# Antibody substitutions against UPF0235 protein A3G31_00635

The target, bacterial UPF0235 protein A3G31_00635: MQKTLLKIKVTPRSSKNEVKELSDGVLRIRLTSPPTEGKANEHLVKFLAEIFNIKKSDIRIVSGFKSREKLVEISAKSIQIPTIKKV

The starting antibody Fv, numbered sequentially along each chain: VH: QVQLQQSGAELAKPGASVNLSCKASGYTFTNYPMHWVKQRPGQGLEWIGYILAFFGLMSYNQQFKDKATLTADKSSSTAYMQLSRLTYEDSSVYYCARTRKPFYESNPGIGVWGTGTTVTVSS VL: DVLMTQIPLSLPVSLGDQASISCRSSQNLVNFAGINLLEWYLQKPGQSPKLLIYKASNRASGVPDRFSGSGSGTDFTLKISRVEAEDLGVYYCFQSLKLPYTFGSGTKLEIK

The predicted pose of the binder on its target:
């Protein structure tokens, strides 16, 4: 099982969930969730599971629990295999 | 072996549109941003934007936002750039260029350049 | 936008000379991990650009060790220890930290 680290910056209280921008390996993601730490993190994991078509258990926030800037680990091959695309 | 093969020269009149293609091979097309760069005759390089096919994500230099439209066809591993409302200032060589690393790695920088497509806008 | 200023714009040399090209950015190019997001490209006459240096100082694969990059933050230098005929062309610096990404104006390395 391969692990991939994603650098993510979250913007809560957006009109929709989306990947907005990529710069310097940082994915800027907009979420509809309230800004509260637990809700934003829960929504992020759900959104990533949907767009990579993987289980939530394959996704782990490894740092930035209280920050808009997060490091997220994906324990799957979905990023290396172009079989699943949701945009 | 990573290759970016660009379409052939275009001759167009002012006001027309052209579509440029960039066919990628030798890597996982959707995982690497594809950049587009303009070079006027005898002049420097200008960054137009990128497309990341994985997410259907585009980013444009504001100078080109109303000029260039970036698309990609995942099934053929081909990136496209449409240039609209051509003027004489659009006469240039246009490059597609892939990043060094996939989108999920830091420090992507441009690593591999296509062959270039010359667009000539003439009456 | 990040302005990238290259000096000189034209650099006439004799074969075997050392050459030095300066690139200055209007903003700090160090990312969150302490890495300078500055690249150098060479465009030989009639060819596409090719990557020479990434992360300010790392030579790309196949680039001879006579090429070296240095600098940090806003001031960067590309040096060629002994210029060869195959080194002639236009050199560009490029920043990939902040959108829109920007190139320097270019430095033409040419024979005196």
């Amino acid at each position: 099982m391969q692990k991939t680290l994603l650098k993510i910056k979250v913007t809560p209280r957006s009109s929709k969930n989306e990947v907005k921008e990529l710069s310097d390996g940082v994915l800027r993601i907009r979420l509809t969730s309230p800004p509260t730490e637990g809700k934003a993190n829960e929504h992020l994991v759900k959104f990533l599971a949907e767009i990579f078509n993987i289980k939530k258990s394959d996704i782990r926030i490894v740092s930035g629990f209280k920050s808009r800037e997060k490091l997220v680990e994906i324990s799957a091959k979905s990023i290396q295999i172009p079989t699943i695309k949701k945009v | 072996q990573v290759q970016l093969q660009q379409s052939g020269a275009e001759l167009a009149k002012p006001g027309a549109s052209v579509n440029l293609s960039c066919k990628a091979s030798g890597y996982t097309f959707t995982n690497y941003p594809m950049h587009w760069v303009k070079q006027r005759p005898g002049q420097g390089l200008e960054w137009i934007g990128y497309i990341l096919a994985f997410f259907g994500l585009m980013s444009y230099n504001q100078q080109f936002k109303d000029k260039a439209t970036l698309t990609a066809d995942k099934s053929s591993s081909t990136a496209y750039m449409q240039l609209s409302r051509l003027t004489y200032e659009d006469s240039s060589v246009y490059y597609c260029a892939r990043t060094r690393k996939p989108f999920y790695e830091s420090n992507p920088g441009i690593g591999v350049w296509g062959t270039g497509t010359t667009v000539t806008v003439s009456s | 936008d990040v302005l990238m200023t290259q000096i000189p714009l034209s650099l006439p040399v004799s074969l075997g000379d050392q050459a030095s090209i300066s690139c200055r950015s209007s903003q700090n190019l160090v990312n969150f991990a302490g890495i300078n997001l500055l690249e150098w490209y060479l465009q030989k006459p009639g060819q596409s650009p090719k990557l020479l240096i990434y992360k300010a100082s790392n030579r790309a694969s196949g680039v001879p060790d006579r090429f070296s990059g240095s600098g940090s933050g806003t001031d960067f230098t590309l040096k060629i220890s002994r210029v060869e005929a195959e080194d002639l062309g236009v050199y560009y610096c490029f920043q990939s930290l902040k959108l829109p990404y920007t190139f320097g104006s270019g430095t033409k390395l040419e024979i005196k």

All structures and outcomes here are predictions from a model, and none was checked by experiment.

## Heavy Tyr104 to Ile, light Asn31 to Tyr

The starting design was the first template, meaning the best design so far. Its heavy Tyr104 (CDR-H3) packed against target Thr4 and Ile79, and light Asn31 (CDR-L1) hydrogen-bonded to target Asp24. Replacing both was predicted to be harmful, so the template stayed. The mutant had no reliable binding position, perhaps because Ile lacks the broad ring or Tyr overfilled a small polar site.

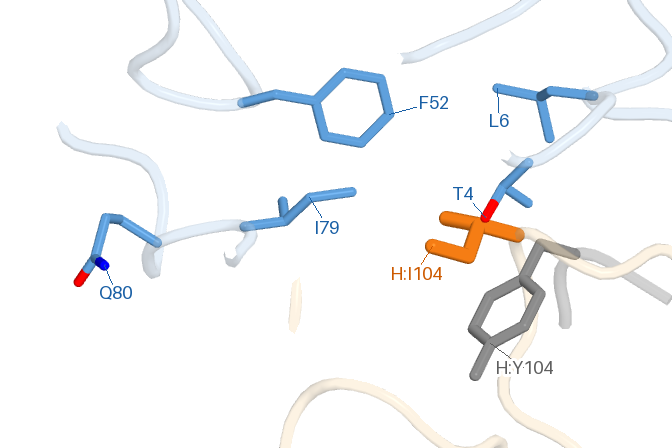
Heavy Tyr104 to Ile near target Thr4, Leu6 and Ile79, with the old side chain gray, the new one orange and target residues blue. In every panel, a dashed line is a polar contact in that particular model; the text follows the consensus of the predictions, so the two can differ.

## Heavy Phe54 to Arg, heavy Phe55 to Tyr

In CDR-H2, Phe54 touched target Phe52 and Ile79, while Phe55 touched target Val19, Leu27 and Phe52. The mutant came out far behind in the prediction and was dropped. It could not be placed with confidence. A charge and a hydroxyl are probably costly to bury in so nonpolar a patch.

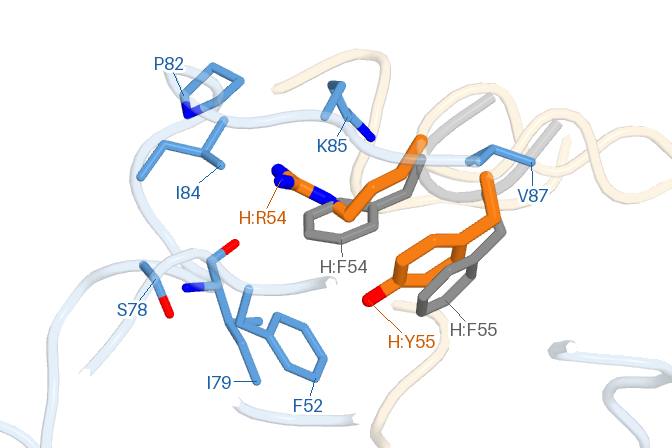
Heavy Phe54 to Arg and Phe55 to Tyr, overlaid on the template's pose near target Phe52 and Ile79.

## Heavy Phe54 to Leu, heavy Phe55 to Leu

The same two rings, both resting on target Phe52, were exchanged for leucines. This was predicted to be advantageous, and the mutant became the template. Leu54 kept target Phe52, while Leu55 met target Leu27, Ile51 and Phe52. Heavy Phe103 gained target Leu6 and Phe52, and the heavy Asn107 backbone bonded to target Asp24, although heavy Tyr104 left target Ile79. Smaller hydrophobes may have let CDR-H3 settle more closely.

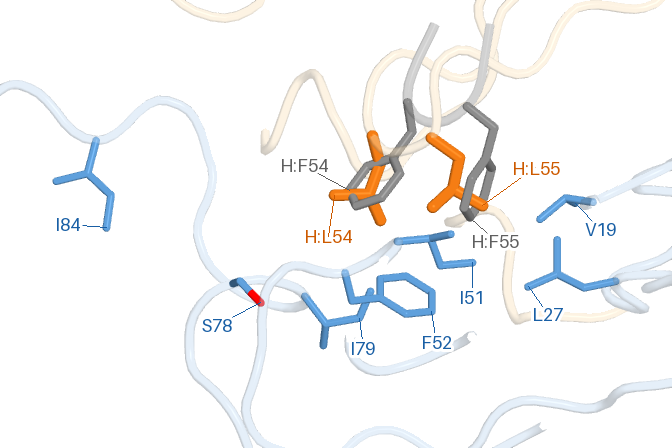
Heavy Phe54 to Leu and Phe55 to Leu among target Val19, Leu27, Ile51, Phe52 and Ile79.

## Heavy Asn107 to Ser, light Tyr101 to Arg

Heavy Asn107 (CDR-H3) made that backbone hydrogen bond to target Asp24, and light Tyr101 (CDR-L3) grazed target Leu22, Ser23 and Asp24. The mutant was less likely to bind, by the model, and was set aside. Ser107 preserved the bond, but Arg101 found no lasting partner, so the tyrosine may have mattered despite its faint contacts.

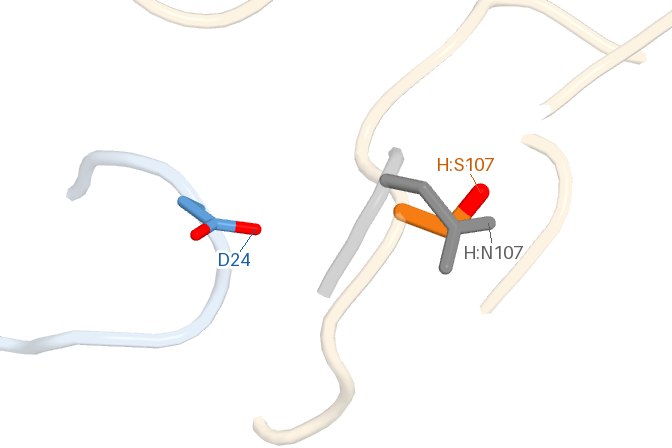
Heavy Asn107 to Ser beside target Asp24.

## Heavy Phe103 to Tyr, light Asn31 to His

Heavy Phe103 (CDR-H3) lay against target Leu6, Leu22, Leu27 and Phe52, and light Asn31 hydrogen-bonded to target Asp24. The substitutions were predicted to be very damaging and were discarded. No dependable pose emerged. Plausibly the hydroxyl was unwelcome among hydrophobes, or His was too bulky beside the aspartate.

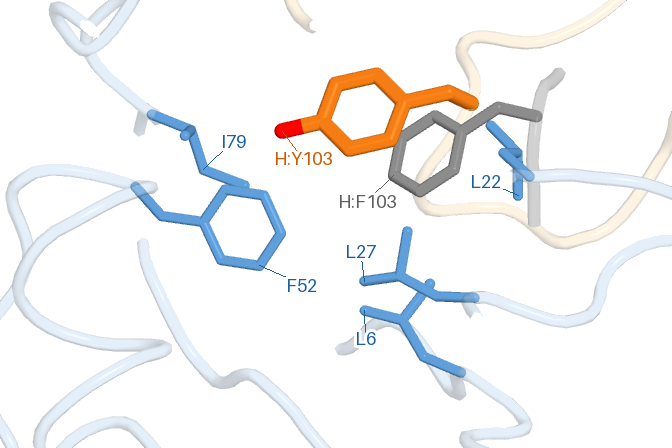
Heavy Phe103 to Tyr among target Leu6, Leu22, Leu27, Phe52 and Ile79.

## Heavy Gly56 to Asp, heavy Asn107 to Gly

Gly56 (CDR-H2) had no regular target contact, while Asn107 bonded through its backbone to target Asp24. This mutant came out ahead in the prediction and became the template. The Asp56 backbone hydrogen-bonded to target Lys86. Gly107 only brushed target Asp24, but heavy Ser106 now bonded to it, and light Leu99 gained target Ser23. The acid may suit the nearby lysine, or glycine may have freed the loop to position Ser106.

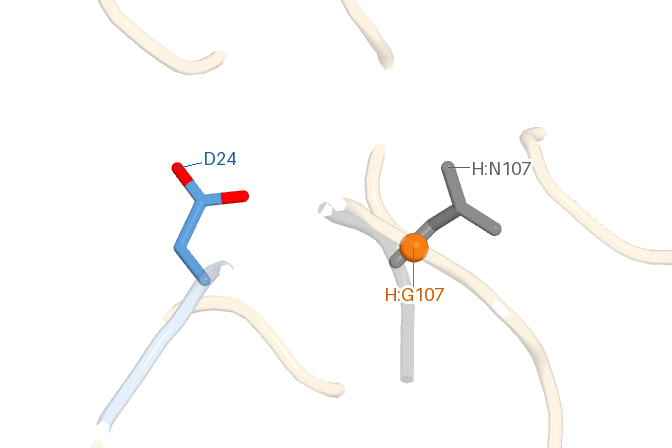
Heavy Asn107 to Gly beside target Asp24.

## Heavy Met58 to Gln, heavy Pro108 to Gly

Neither Met58 (CDR-H2) nor Pro108 (CDR-H3) consistently touched the target. Changing them was predicted to be harmless but brought no gain, so the template was kept. The new residues also stayed clear of the target, which probably explains the tolerance.

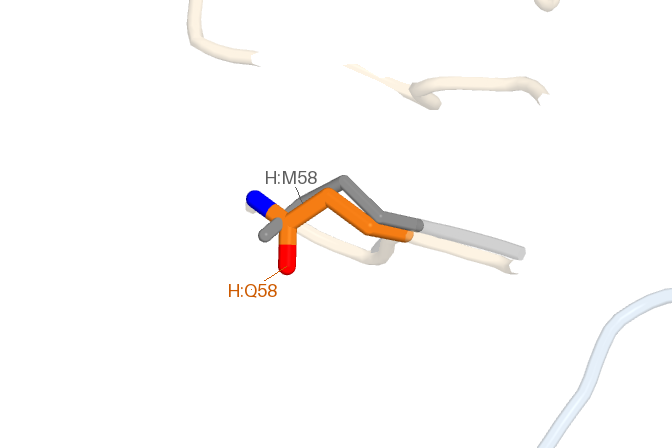
Heavy Met58 to Gln, with no target residue near enough to draw.

## Heavy Tyr104 to Phe, light Tyr101 to Arg

Heavy Tyr104 now packed against target Thr4 and Leu6, with a backbone bond to target Lys7, and light Tyr101 skimmed target Leu22 to Asp24. The pair was predicted to be harmful and was not kept. The antibody shifted: Phe104 moved to target Phe52 and Ile79, Arg101 formed a salt bridge with target Glu21, and heavy Tyr50 lost target Leu22. The new charge pair apparently could not repay the lost contacts.

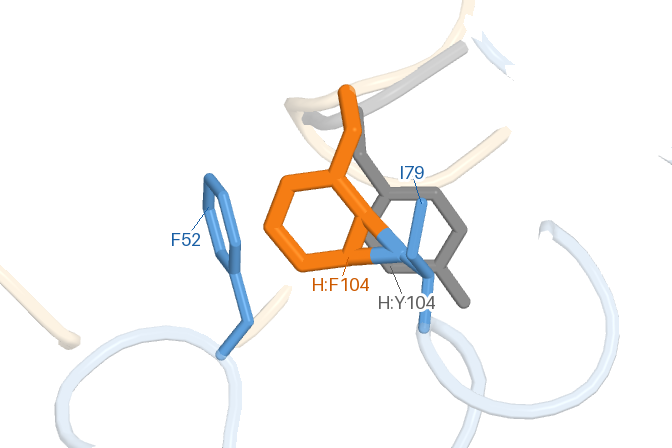
Heavy Tyr104 to Phe near target Phe52 and Ile79, with the old binder overlaid on the new pose.

## Heavy Thr30 to Met, heavy Leu55 to Ala

Thr30 (CDR-H1) rested on target Ile81, and Leu55 on target Val19, Leu27, Ile51 and Phe52. By the model, this mutant was less likely to bind, and the template stood. Ala55 reached only target Val19, and Met30 merely grazed target Gln80 and Pro82. Alanine was probably too short to fill the patch.

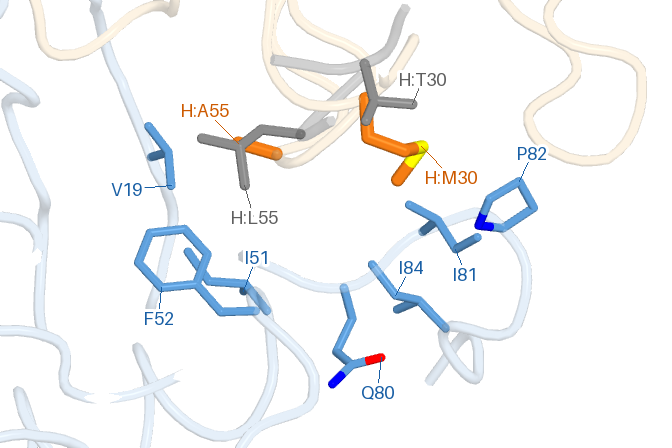
Heavy Leu55 to Ala and Thr30 to Met near target Val19, Phe52, Gln80 and Ile81.

## Light Leu37 to Phe, light Leu99 to Phe

Leu37 (CDR-L1) touched target Asp24, and Leu99 (CDR-L3) touched target Glu21 and Ser23. Enlarging both was predicted to be strongly harmful, and the mutant was rejected. The rings kept the same partners, and heavy Ser106 even gained hydrogen bonds, so the contacts did not explain the result.

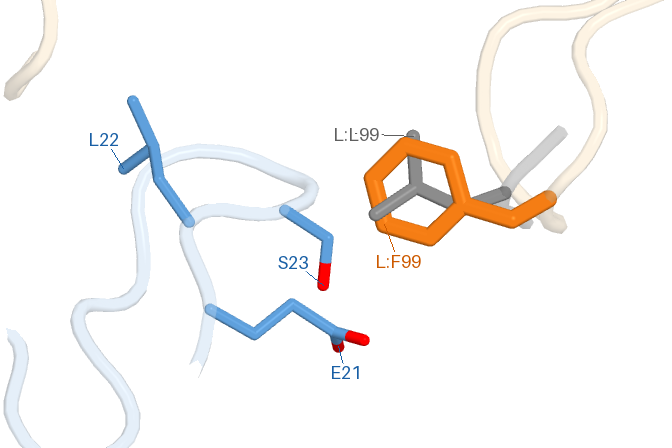
Light Leu99 to Phe beside target Glu21, Leu22 and Ser23.

## Heavy Phe103 to Ile, light Tyr101 to His

Heavy Phe103 nestled among target Leu6, Leu22, Leu27, Phe52 and Ile79, whereas light Tyr101 lay loosely along target Leu22 to Asp24. In the prediction the mutant came out behind, and it went no further. It bound in a different pose, with Ile103 just touching target Val19, Ile51 and Phe52, and His101 hydrogen-bonded to target Asn53. Isoleucine may have been unable to replace the ring as an anchor.

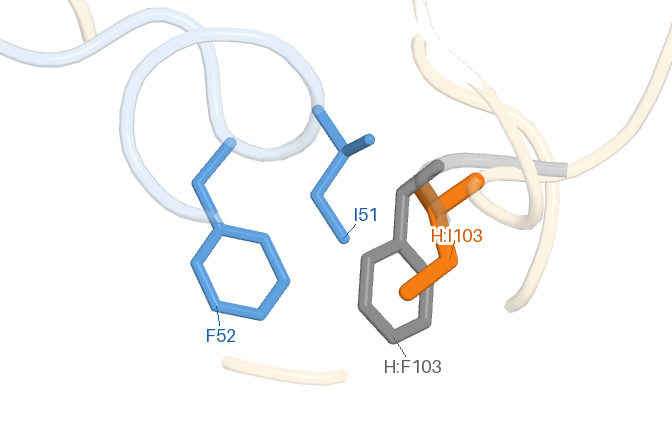
Heavy Phe103 to Ile near target Ile51 and Phe52, with the old binder overlaid on the new pose.

## Heavy Pro102 to Gly, heavy Ser106 to Gly

Within CDR-H3, Pro102 made no stable target contact, and Ser106 hydrogen-bonded to target Asp24. The mutant was much less likely to bind, by the model, and was dropped. Its placement was uncertain. The serine hydroxyl was gone, and two more glycines may have left the loop too flexible.

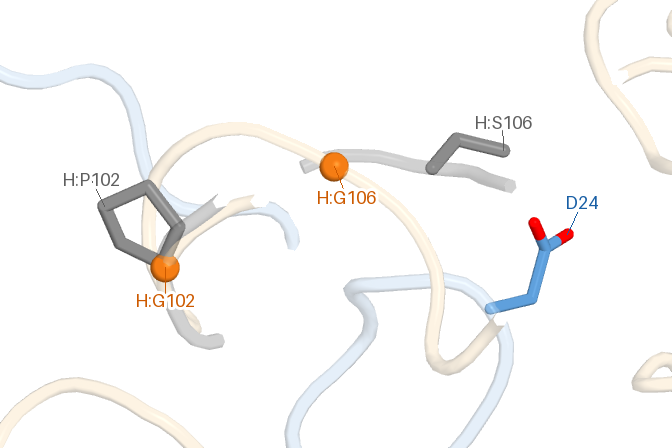
Heavy Ser106 to Gly and Pro102 to Gly, overlaid on the template's pose near target Asp24.

## Heavy Tyr50 to Arg, heavy Ser106 to Thr

Tyr50 (CDR-H2) packed against target Leu22 and hydrogen-bonded to its backbone, while Ser106 engaged target Asp24. These substitutions were predicted to be severely damaging, leaving the template unchanged. The model found no convincing pose. Arginine may not reproduce the tyrosine's fit along the strand, and threonine's methyl may have disturbed the bond to the aspartate.

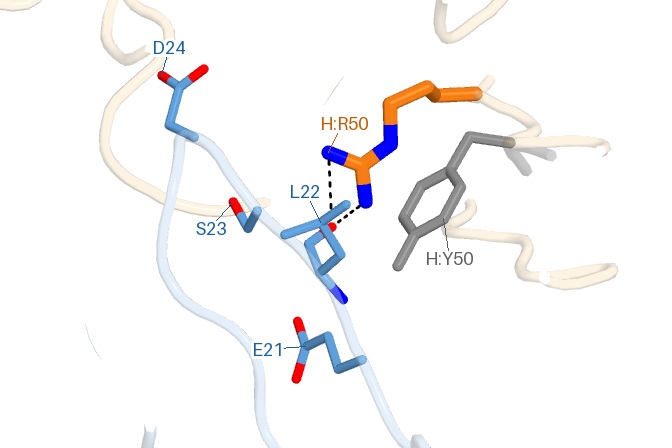
Heavy Tyr50 to Arg beside target Glu21, Leu22, Ser23 and Asp24.

## Heavy Thr30 to Ser, heavy Pro33 to Asp

In CDR-H1, Thr30 leaned on target Ile81, and Pro33 lightly touched target Leu22. The prediction put this mutant far behind, and it was discarded. Ser30 lost the isoleucine contact, while Asp33 remained near the leucine. The missing methyl and a charge beside a hydrophobe were both plausible costs.

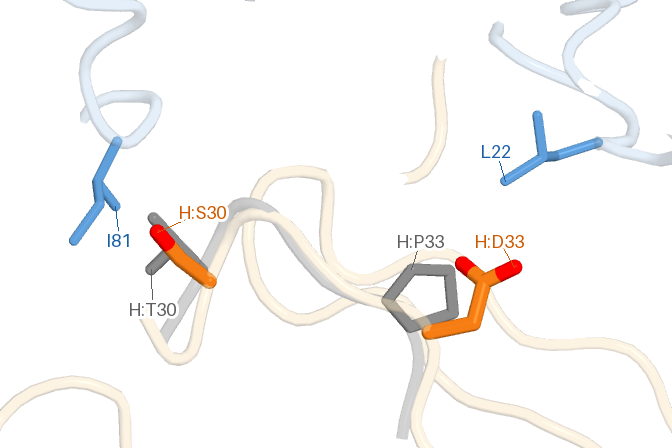
Heavy Pro33 to Asp and Thr30 to Ser near target Leu22 and Ile81.

## Heavy Leu52 to Glu, heavy Gly107 to His

Heavy Leu52 (CDR-H2) was in slight contact with target Leu22, as was Gly107 with target Asp24. The mutant was predicted to be very harmful and was not adopted. His107 made a backbone bond to target Asp24, but Glu52 had no partner, and heavy Leu55 lost target Val19, Leu27 and Ile51. The added charge may have unsettled CDR-H2.

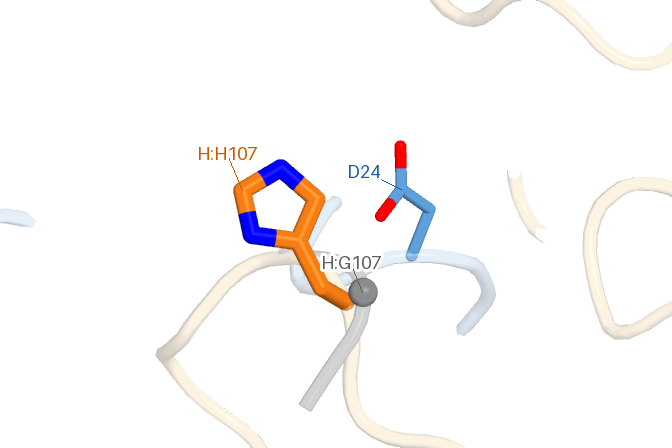
Heavy Gly107 to His beside target Asp24.

## Heavy Leu55 to Phe, light Leu97 to Pro

Heavy Leu55 sat against target Val19, Leu27, Ile51 and Phe52, and light Leu97 (CDR-L3) brushed target Ser23 and Asp24. By the model, the mutant was far less likely to bind, so the template remained. Phe55 kept those partners, but heavy Leu54 lost target Phe52 and Ile79. Pro97 no longer reached the target, and light Leu99 lost target Ser23. The ring may have crowded its neighbor, or proline may have bent CDR-L3.

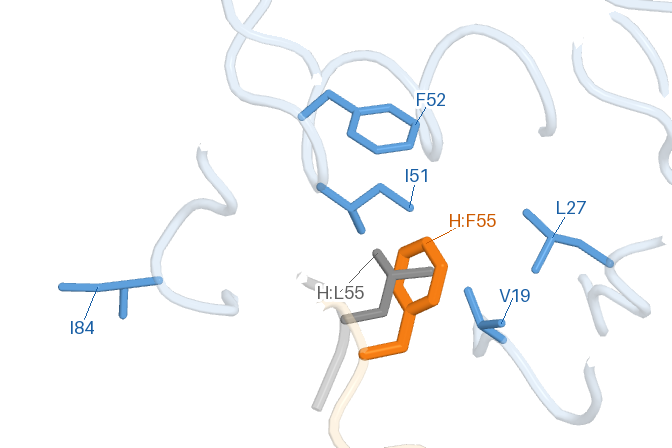
Heavy Leu55 to Phe among target Val19, Leu27, Ile51 and Phe52.

## Heavy Leu54 to Pro, light Leu37 to Glu

Heavy Leu54 covered target Phe52, Ile79 and Pro82, and light Leu37 touched target Asp24. The pair was predicted to be highly damaging and was rejected. Pro54 met only target Ile84, heavy Leu55 lost target Leu27 and Phe52, and Glu37 sat close to target Asp24. Loop distortion and repulsion between the acids were the likely penalties.

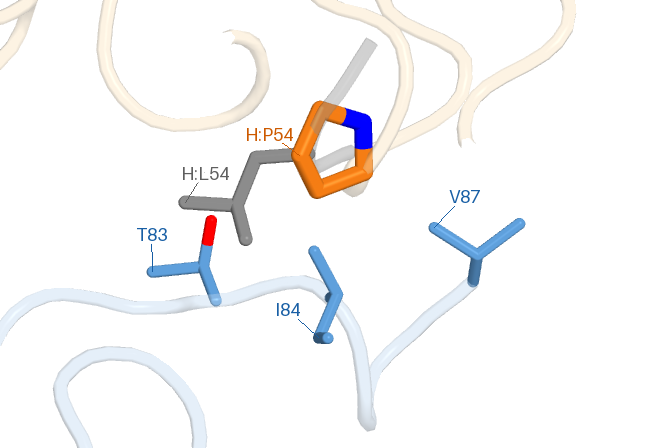
Heavy Leu54 to Pro near target Thr83, Ile84 and Val87, with the old binder overlaid on the new pose.

## Heavy Leu54 to Arg, light Leu37 to Pro

The same leucines were replaced, heavy Leu54 on target Phe52, Ile79 and Pro82, and light Leu37 on target Asp24. This mutant came out behind in the prediction and was set aside. Pro37 kept its contact, but the pose shifted, Arg54 bonded to the backbone of target Ile51, and heavy Leu55 lost target Leu27 and Phe52. One hydrogen bond seemed a poor exchange for nonpolar packing.

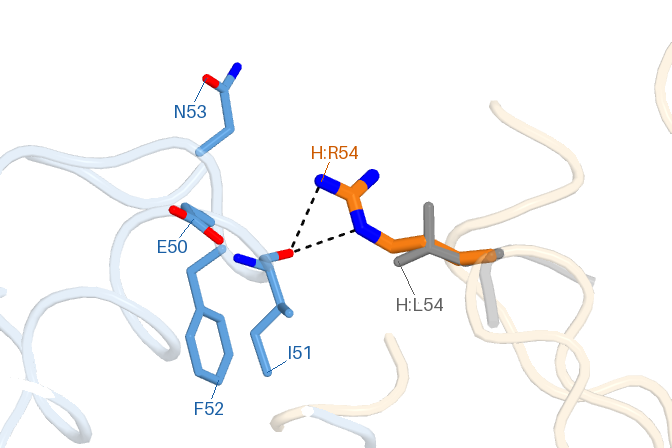
Heavy Leu54 to Arg near target Glu50, Ile51, Phe52 and Asn53, with the old binder overlaid on the new pose.

## The final design

The best design carried heavy Phe54 to Leu, Phe55 to Leu, Gly56 to Asp and Asn107 to Gly. It came out far ahead of the start in the prediction, with a confidently modelled interface.

Its sequence: VH: QVQLQQSGAELAKPGASVNLSCKASGYTFTNYPMHWVKQRPGQGLEWIGYILALLDLMSYNQQFKDKATLTADKSSSTAYMQLSRLTYEDSSVYYCARTRKPFYESGPGIGVWGTGTTVTVSS VL: DVLMTQIPLSLPVSLGDQASISCRSSQNLVNFAGINLLEWYLQKPGQSPKLLIYKASNRASGVPDRFSGSGSGTDFTLKISRVEAEDLGVYYCFQSLKLPYTFGSGTKLEIK

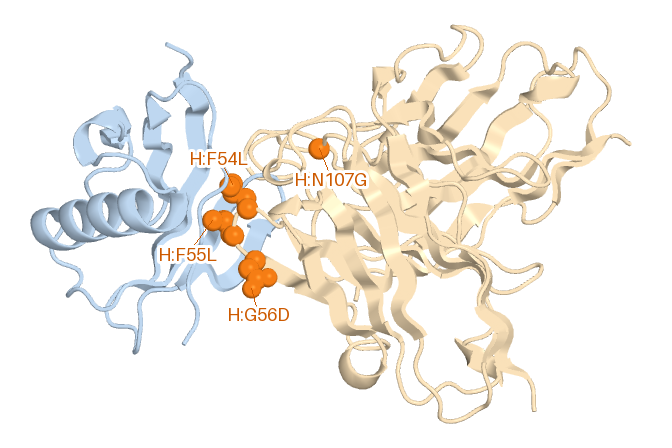
The final complex, with the target pale blue, the binder pale orange and side chains that differ from the start as orange spheres.

## What this target wants from a binder

Because substitutions came in pairs, single-position preferences remain inferences. The predictions favored nonpolar cover for the patch around target Leu6, Val19, Leu22, Leu27, Ile51, Phe52 and Ile79: leucines at heavy 54 and 55, and phenylalanine at heavy 103. Around it, they favored heavy Tyr50 against target Leu22, heavy Tyr104 along the strand from target Thr4 to Lys7, and heavy Thr30 on target Ile81.

Target Asp24 was best served by small polar donors, heavy Ser106 and light Asn31, with glycine at heavy 107. Light Leu37, Leu99 and Tyr101 were best left alone, and heavy Asp56 offered a backbone bond to target Lys86.

The predictions argued against charges or hydroxyls in the nonpolar patch, shrinking its anchors, enlarging the light-chain leucines, adding prolines to contact loops and placing an acid beside target Asp24. An extra hydrogen bond or salt bridge did not rescue mutants that had lost their hydrophobic packing.